# Tuning an antibody Fv against a putative 6-carboxy-5,6,7,8-tetrahydropterin synthase

A loop arginine, sitting right beside an aspartate, was the most distinctive residue of this site on a putative 6-carboxy-5,6,7,8-tetrahydropterin synthase. The site also included a short strand and several helical stretches, one bearing a tryptophan. All structures and binding effects below came from computer prediction, not from bench measurements.

Target sequence: MEIKIEKKYHFYAAHRNKEAGEKCGRIHGHTYNIKCIFKFNEMNNGVTMLFSDIDKIVEPIIKQYDHYFLLFRDDPLCELLELANEPYIELPFETSAENMAIWIYNQIKTKLPIIEIQLGETKTSKIIYNEERIKH

Starting Fv: VH: QVQLQESGAELVRPGASVKLSCKASGYIYIYSYINWVKQRPGQGLEWIGNISTYDGRTNYNQKFKDKATLTVDKSSNTAYIQLSSPTSEDSAVYYCTRTDFNPDYWGQGTTLTVSA VL: DIQLTQSPALMSASPGEKVTMTCSASSSVRNIYWYQQKPRSSPKPWIYLTSLLTSGVPARFSGSGSGTSYSLTISSMEAEDAATYYCQQSTFRRVTFGGGTKLELK

This is the structural model for those sequences.
């Protein structure tokens, strides 16, 4: 028996991706829309996990990015923001949707049986990430 | 999976420079900061500084800037701390740790004893 | 640098008691991390991102707080919980630790 739970989240952040051309290389903002799919393998797993219990785990992970600048560590803006005492989130990669999706997935995976994450920067486009070992 | 492997215990005479190592393995081969933390017997945790295994960028606690030199060998993903002119005040356990990913990881600690 | 002040420095609790210890920051921080350390052992990651338990940490532990005020709570003290607890933060890649709270079994 297979039970899947879908949960949706969002956060607001500014970022830039210096290597992604003129528009994406400027500071800009998104509402990041996130969908997580969790798989629970057995009906006898004891008490099924409540939606609120899932939120207590996922929301701290998501909220660490909320209302911040997200910058690759090599972005020269990092130093300028520090001089201005302006908080930002340093990330070890260019802040593409793909990299953010994988990053957040792996943080959630340490606590919950996530099998898929979807991350959208707009209403019309999403990045979908899952691991190969969950193939049918 | 990330692991931090520290070098073994050291016994040194005062003034003899010493270099401790911390090898990182797993996902962090791409990018991380390795922090060094000092703990004297019966005392709390003191942050010494950190270094990027990606580009060698360093941040130091001002207290340790003239005592400790942090370096990295990018090809082996190994961070080093060198202590200049050790005294008995430098006798402590030295930990390496990563605190910029979740969850963080700690080495087992290296005991440094400076003989008086 | 942001200073972290832990209170109390030393406390005792009987089995079954609720335990609360605090970590105060000199200016606002994003998150607090907690470590448990027992004698002759390295610090162990205990709570991350203010409220999330590290794998293997008993559910009787919880973390909360925001801004400059954070706490670690044990809902019901057990003998194995006697240890020193440290809080930690990182801002602009500079790390600071609190002075620690030593929790003893009464």
């Amino acid at each position: 028996m297979e039970i899947k739970i879908e949960k949706k989240y969002h956060f607001y952040a500014a970022h830039r991706n210096k290597e992604a051309g003129e528009k994406c290389g400027r500071i800009h903002g998104h509402t990041y829309n996130i969908k997580c799919i969790f798989k629970f393998n057995e009906m006898n797993n004891g008490v099924t996990m409540l939606f609120s219990d899932i939120d207590k785990i996922v929301e701290p992970i998501i909220k660490q990015y909320d209302h911040y600048f997200l910058l690759f560590r090599d972005d020269p803006l990092c130093e300028l923001l520090e001089l201005a005492n302006e908080p930002y989130i340093e990330l070890p990669f260019e802040t593409s949707a793909e990299n953010m999706a994988i990053w957040i997935y792996n943080q959630i995976k340490t606590k919950l049986p996530i099998i898929e994450i979807q991350l959208g920067e707009t209403k019309t486009s999403k990045i979908i990430y899952n691991e190969e070992r969950i193939k049918h | 999976q990330v692991q931090l492997q520290e070098s073994g215990a050291e016994l040194v005479r005062p003034g003899a420079s010493v270099k401790l190592s911390c090898k990182a393995s797993g996902y962090i081969y791409i990018y991380s900061y390795i922090n060094w933390v000092k703990q004297r017997p019966g005392q709390g945790l003191e942050w010494i500084g950190n270094i990027s295994t990606y580009d060698g960028r360093t941040n130091y606690n001002q207290k340790f800037k003239d005592k400790a030199t942090l370096t990295v060998d990018k090809s082996s993903n190994t961070a080093y701390i060198q202590l200049s002119s050790p005294t008995s005040e430098d006798s402590a356990v030295y930990y390496c740790t990563r605190t910029d990913f979740n969850p963080d990881y700690w080495g087992q600690g290296t005991t440094l004893t400076v003989s008086a | 640098d942001i200073q972290l002040t832990q209170s109390p420095a030393l406390m005792s609790a009987s089995p079954g008691e609720k335990v609360t210890m605090t970590c105060s920051a000199s200016s606002s921080v994003r998150n607090i991390y907690w470590y448990q350390q027992k004698p002759r052992s390295s610090p162990k990651p205990w709570i991350y991102l203010t409220s999330l338990l590290t794998s293997g940490v008993p559910a009787r532990f919880s973390g909360s707080g925001s801004g400059t005020s954070y706490s670690l709570t044990i809902s019901s003290m057990e003998a194995e919980d006697a240890a020193t607890y440290y809080c930690q933060q990182s801002t602009f890649r500079r790390v600071t630790f609190g002075g620690g709270t030593k929790l003893e079994l009464k």

H: and L: mark the antibody's heavy and light chains, and residues without a prefix belong to the target. Numbering is sequential along each chain. Every round was built on and compared with the current lead, initially the starting Fv.

## Round 1: H:F101->Y

This change added a hydroxyl to the CDR-H3 ring that rested against W103. It was predicted to weaken binding sharply and was dropped. No reliable pose emerged, but a polar tip may have been costly to bury beside the tryptophan.

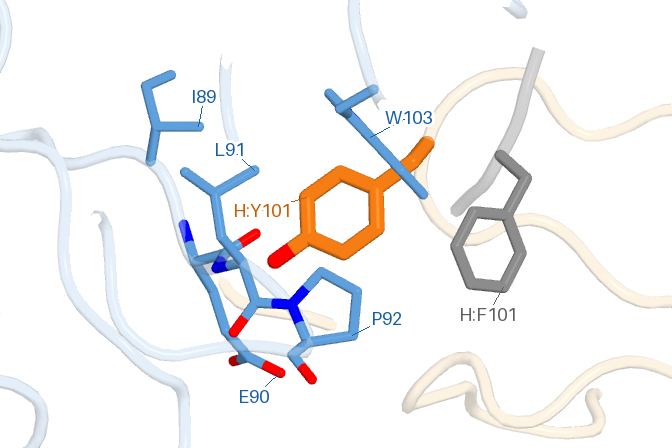
H:F101->Y near I89, E90, L91, P92 and W103, with the old side chain gray, the new one orange and target residues blue. Here and below, any dashes link polar atoms that lie close in one sampled model; only those that persist from model to model count as bonds in the text.

## Round 2: H:Y54->R

H:Y54, in CDR-H2, lay against R73. With arginine there, the modelled interaction got much weaker, and the lead stayed. The variant could not be placed with confidence. Repulsion was a plausible cause, since a ring that suited R73 had become another positive charge.

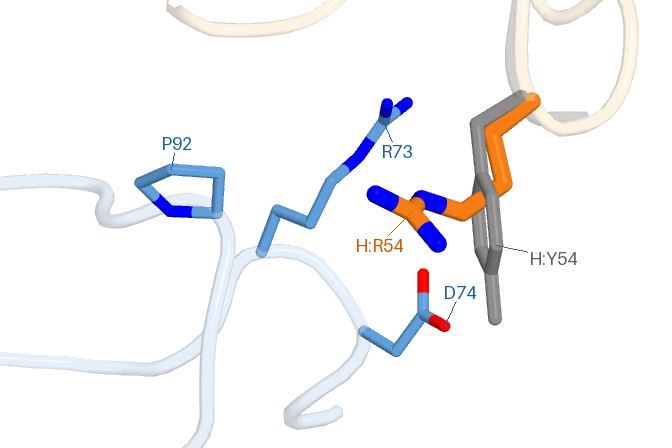
H:Y54->R with R73, D74 and P92.

## Round 3: L:R93->N

From CDR-L3, L:R93 formed salt bridges with E82 and E90 and a hydrogen bond to Y88. Asparagine was expected to reduce affinity greatly and was rejected. Its pose was uncertain, but a short, neutral amide could hardly have replaced a long cation between the glutamates.

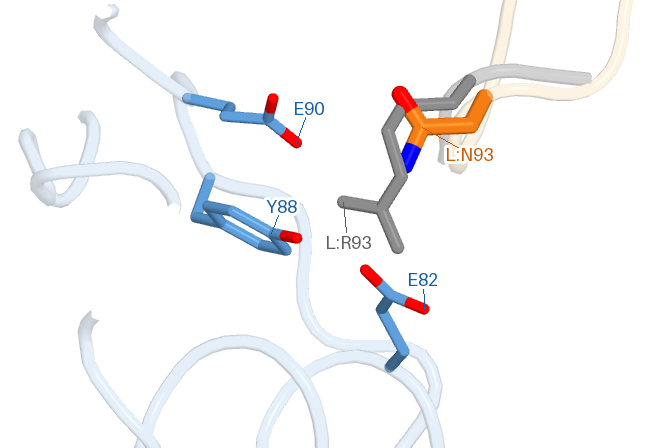
L:R93->N with E82, Y88 and E90.

## Round 4: L:L52->M

L:L52, in CDR-L2, covered a hydrophobic helical patch made of I57, P60 and I61. Methionine was predicted to weaken binding, so leucine stayed. The Fv adopted a different pose, with L:M52 against W103. Branched leucine perhaps fitted the original patch better than a flexible, linear chain.

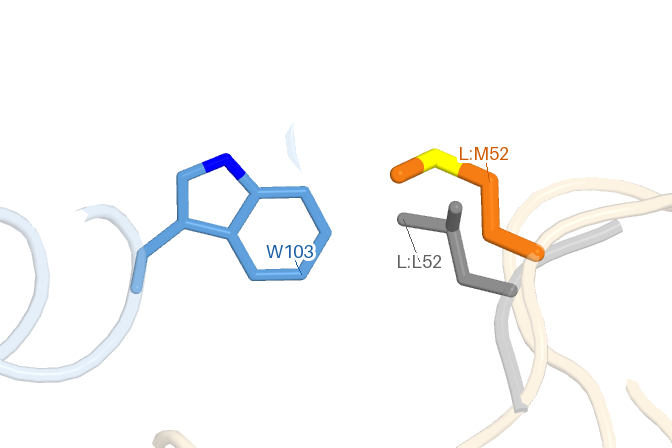
L:L52->M overlaid beside W103.

## Round 5: H:D55->Y

H:D55, in CDR-H2, made a salt bridge with R73 while sitting near the like charge of D74. The modelled interaction became far weaker with tyrosine, which was discarded. No dependable pose was found. Losing the salt bridge and adding bulk probably outweighed any relief from repulsion.

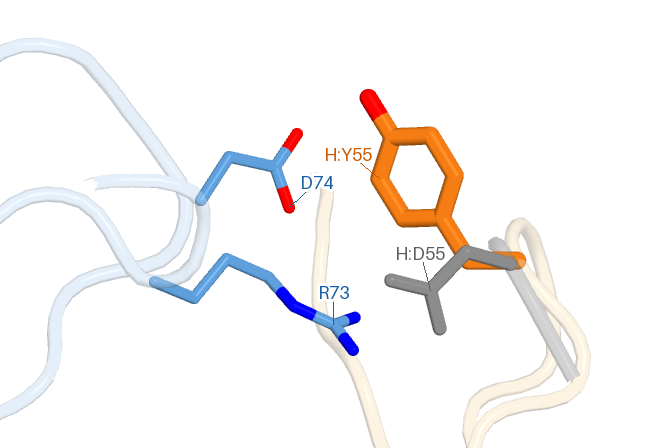
H:D55->Y with R73 and D74.

## Round 6: H:Y31->F

This change removed the hydroxyl from the CDR-H1 ring that leaned on P92. It was expected to reduce affinity severely and was not kept. The variant's placement was unreliable, and the original contacts did not explain the loss, as the hydroxyl had no identified partner.

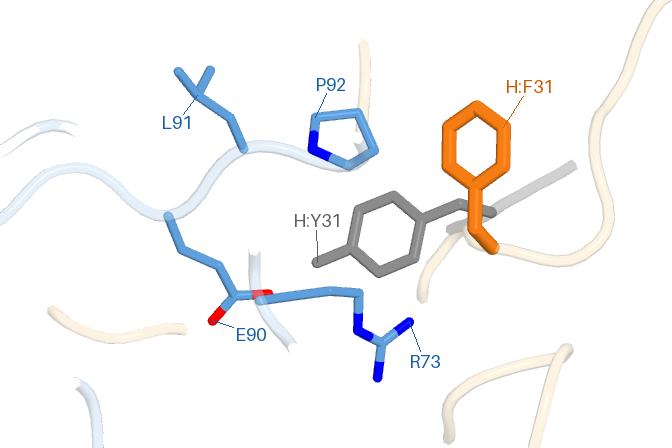
H:Y31->F with R73, E90, L91 and P92.

## Round 7: L:L49->Q

L:L49, in CDR-L2, nestled against P60, I61 and Q64. Glutamine was predicted to weaken binding drastically, leaving the lead unchanged. No trustworthy pose resulted, but a polar amide was likely a poor cover for proline and isoleucine.

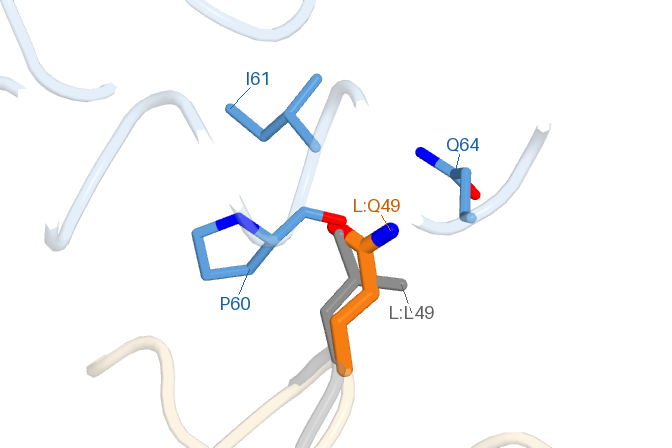
L:L49->Q with P60, I61 and Q64.

## Round 8: H:R57->Y

H:R57, in CDR-H2, had a salt bridge with D74 and a hydrogen bond to the R73 backbone, but also brought its positive charge close to that of R73. Tyrosine was expected to enhance affinity, and this variant became the current lead.

H:Y57 lay against R73 and the pose shifted. H:Y29 reached W103, H:Y31 reached F93 and H:Y33 reached P92, while L:F92 left E82, N85 and E86. Replacing repulsion with a ring against the arginine, together with the new CDR-H1 packing, apparently repaid the lost polar bonds.

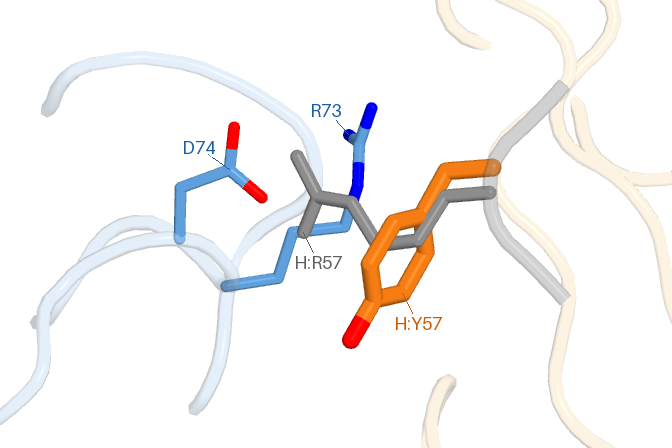
H:R57->Y overlaid beside R73 and D74.

## Round 9: H:D55->E and L:N31->F

H:D55 still paired with R73 near D74, while L:N31, in CDR-L1, only grazed Q64. Together the changes made the modelled interaction much weaker, and both were dropped.

L:F31 settled against Q64, but H:E55 lost the salt bridge and remained near D74. The pose shifted, separating H:Y31 from F93 and H:Y33 from R73 and P92. The lost bridge echoed round 5, although either change could have been responsible.

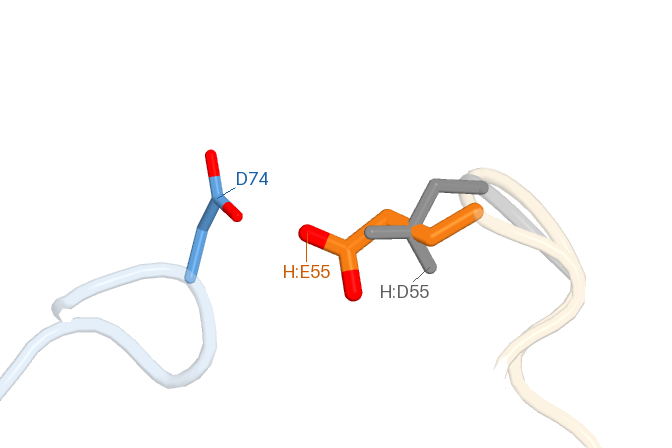
H:D55->E overlaid beside D74.

## Round 10: H:Y33->I and H:S52->V

H:Y33, in CDR-H1, hydrogen-bonded to R73 and touched P92, while H:S52, in CDR-H2, now only brushed R73. Predicted affinity was about the same with both changes, so the lead was retained.

H:I33 only skimmed P92 and W103, but H:V52 took up contact with P92. In a shifted pose, H:Y27 reached N106 and H:Y29 reached I102 and N106, while H:Y31 left P92 and H:F101 left N106. Gains and losses seemed to cancel.

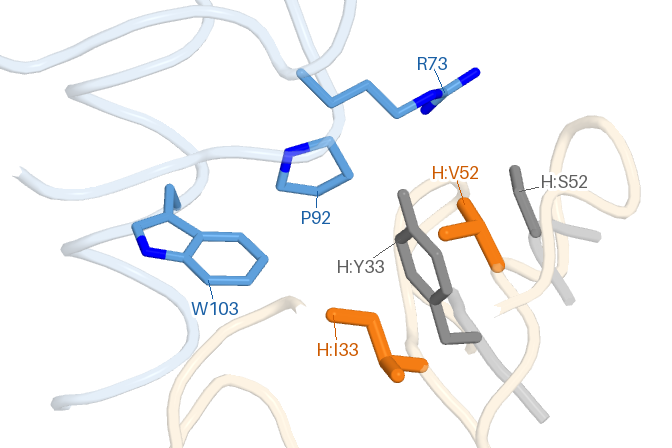
H:Y33->I and H:S52->V with R73, P92 and W103.

## Round 11: H:Y29->L

H:Y29, in CDR-H1, had rested on W103 since round 8. Leucine was expected to reduce affinity and was rejected. H:L29 touched N106 instead, H:Y27 gained a hydrogen bond to N106, and L:F92 met L91. These additions apparently did not make up for losing an aromatic partner for the tryptophan.

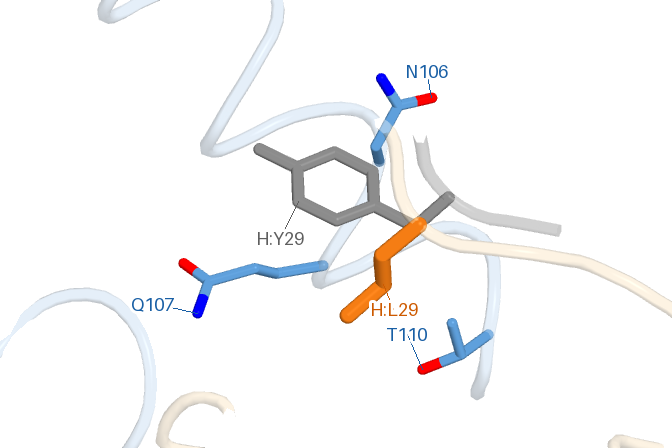
H:Y29->L overlaid beside N106, Q107 and T110.

## Round 12: H:S52->F

The small H:S52 made only glancing contact with R73. With phenylalanine, the modelled interaction got weaker, so serine remained. H:F52 reached P92, but H:Y31 lost that residue and H:Y33 lost its hydrogen bond to R73. The large ring probably crowded its neighbours, whereas the smaller valine had been tolerated alongside H:I33.

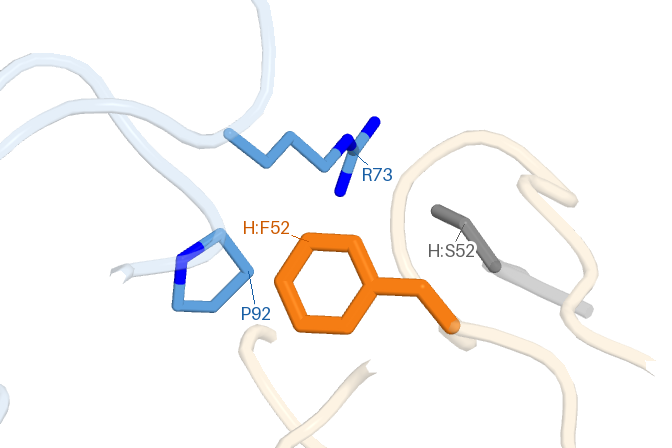
H:S52->F with R73 and P92.

## Round 13: L:F92->L

By this point L:F92, in CDR-L3, lay against E90, P92 and W103. Leucine was predicted to strengthen binding and was carried into the new lead.

L:L92 gave up W103, kept E90 and P92, and added R73 and L91. Next door, L:R93 gained a salt bridge with E79 and packing against E82. The smaller side chain may have let the loop sit closer to both the strand and the acidic patch.

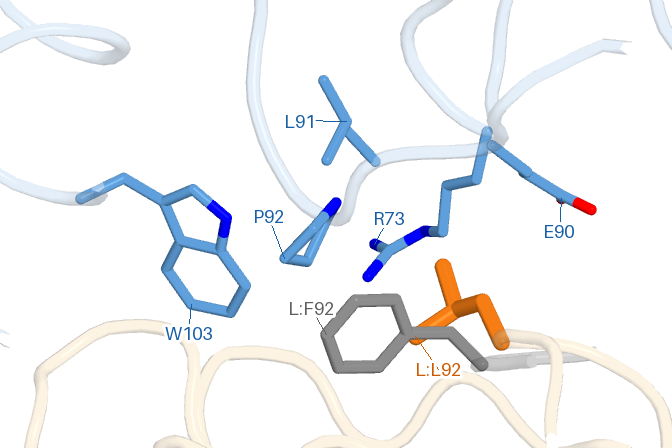
L:F92->L with R73, E90, L91, P92 and W103.

## Round 14: L:R30->N and L:L49->I

L:R30, in CDR-L1, lay along Y68 and I89, and L:L49 sat against P60, I61 and Q64. The pair of changes was expected to enhance affinity, and both entered the current lead.

L:N30 kept Y68, lost I89 and gained a hydrogen bond to the Q64 backbone. L:I49 touched the same residues as leucine and, unlike the glutamine of round 7, kept the position hydrophobic. The new bond or a snugger aliphatic fit could have helped, but neither change was tried alone.

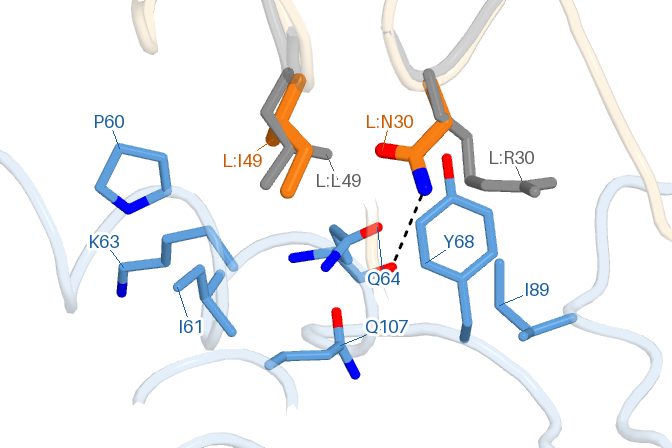
L:L49->I and L:R30->N with P60, I61, K63, Q64, Y68, I89 and Q107.

## Round 15: H:Y33->P

H:Y33 still supplied its hydrogen bond to R73 and its contact with P92. Proline was predicted to weaken binding greatly and was discarded. The Fv took a different pose in which H:P33 had no lasting target contact. Because round 10 had tolerated losing this tyrosine, proline's backbone constraints, or the absence of a compensating H:V52, may have mattered.

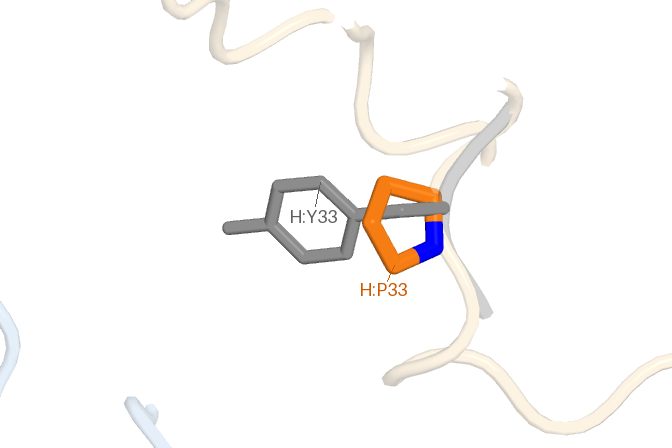
H:Y33->P overlaid, with no target residue near enough to draw.

## Round 16: L:V95->S

L:V95, in CDR-L3, had no persistent contact with the target. Serine left the modelled interaction essentially unchanged and was not adopted. L:S95 also stayed clear of the target, which probably explained the small effect, although L:R93 picked up a hydrogen bond to Y88.

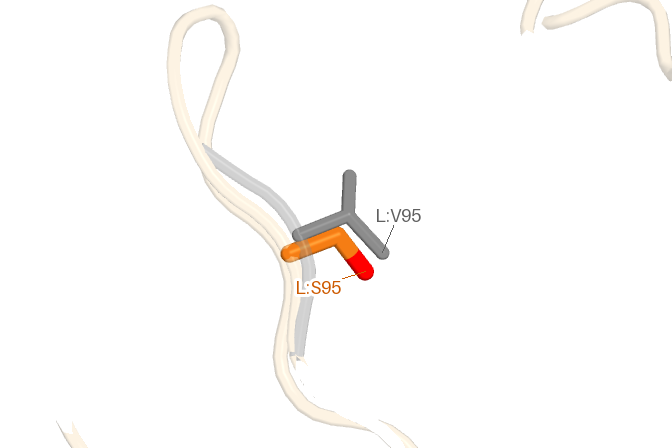
L:V95->S, with no target residue near enough to draw.

## The resulting design

The best design was the lead from round 14, carrying H:R57->Y, L:R30->N, L:L49->I and L:F92->L. It was predicted to bind far more strongly than the starting Fv, with a confidently modelled interface.

Final Fv: VH: QVQLQESGAELVRPGASVKLSCKASGYIYIYSYINWVKQRPGQGLEWIGNISTYDGYTNYNQKFKDKATLTVDKSSNTAYIQLSSPTSEDSAVYYCTRTDFNPDYWGQGTTLTVSA VL: DIQLTQSPALMSASPGEKVTMTCSASSSVNNIYWYQQKPRSSPKPWIYITSLLTSGVPARFSGSGSGTSYSLTISSMEAEDAATYYCQQSTLRRVTFGGGTKLELK

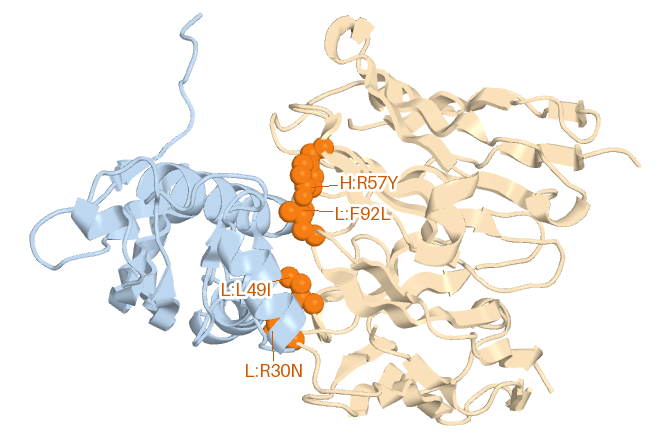
The whole final complex, with the target pale blue, the binder pale orange and side chains that differ from the start as orange spheres.

## What this target wanted from a binder

Around R73, the predictions favored a short acid at H:55 for the salt bridge, a hydrogen bond from H:Y33, and tyrosines in place of arginines at H:54 and H:57. Positive charge belonged instead at L:93, where arginine's reach served E79, E82 and E90.

The surface formed by P92, F93 and W103 was best matched in the models by aromatic rings: H:Y29, H:Y31 and H:F101. The exact ring mattered, since neither H:31 nor H:101 tolerated a swap between tyrosine and phenylalanine. Beside E90 and L91, leucine was preferred to phenylalanine at L:92.

At P60 and I61, the predictions favored branched aliphatic side chains, L:I49 and L:L52. Nearby, L:N30 bonded to the Q64 backbone, though its benefit was seen only together with L:I49. L:Y48 and the backbone of L:L53 held K111.

The predictions argued against extra positive charge beside R73, a bulky ring at H:52, proline at H:33, a polar amide at L:49, methionine at L:52, and giving up the salt bridges of H:D55 or L:R93.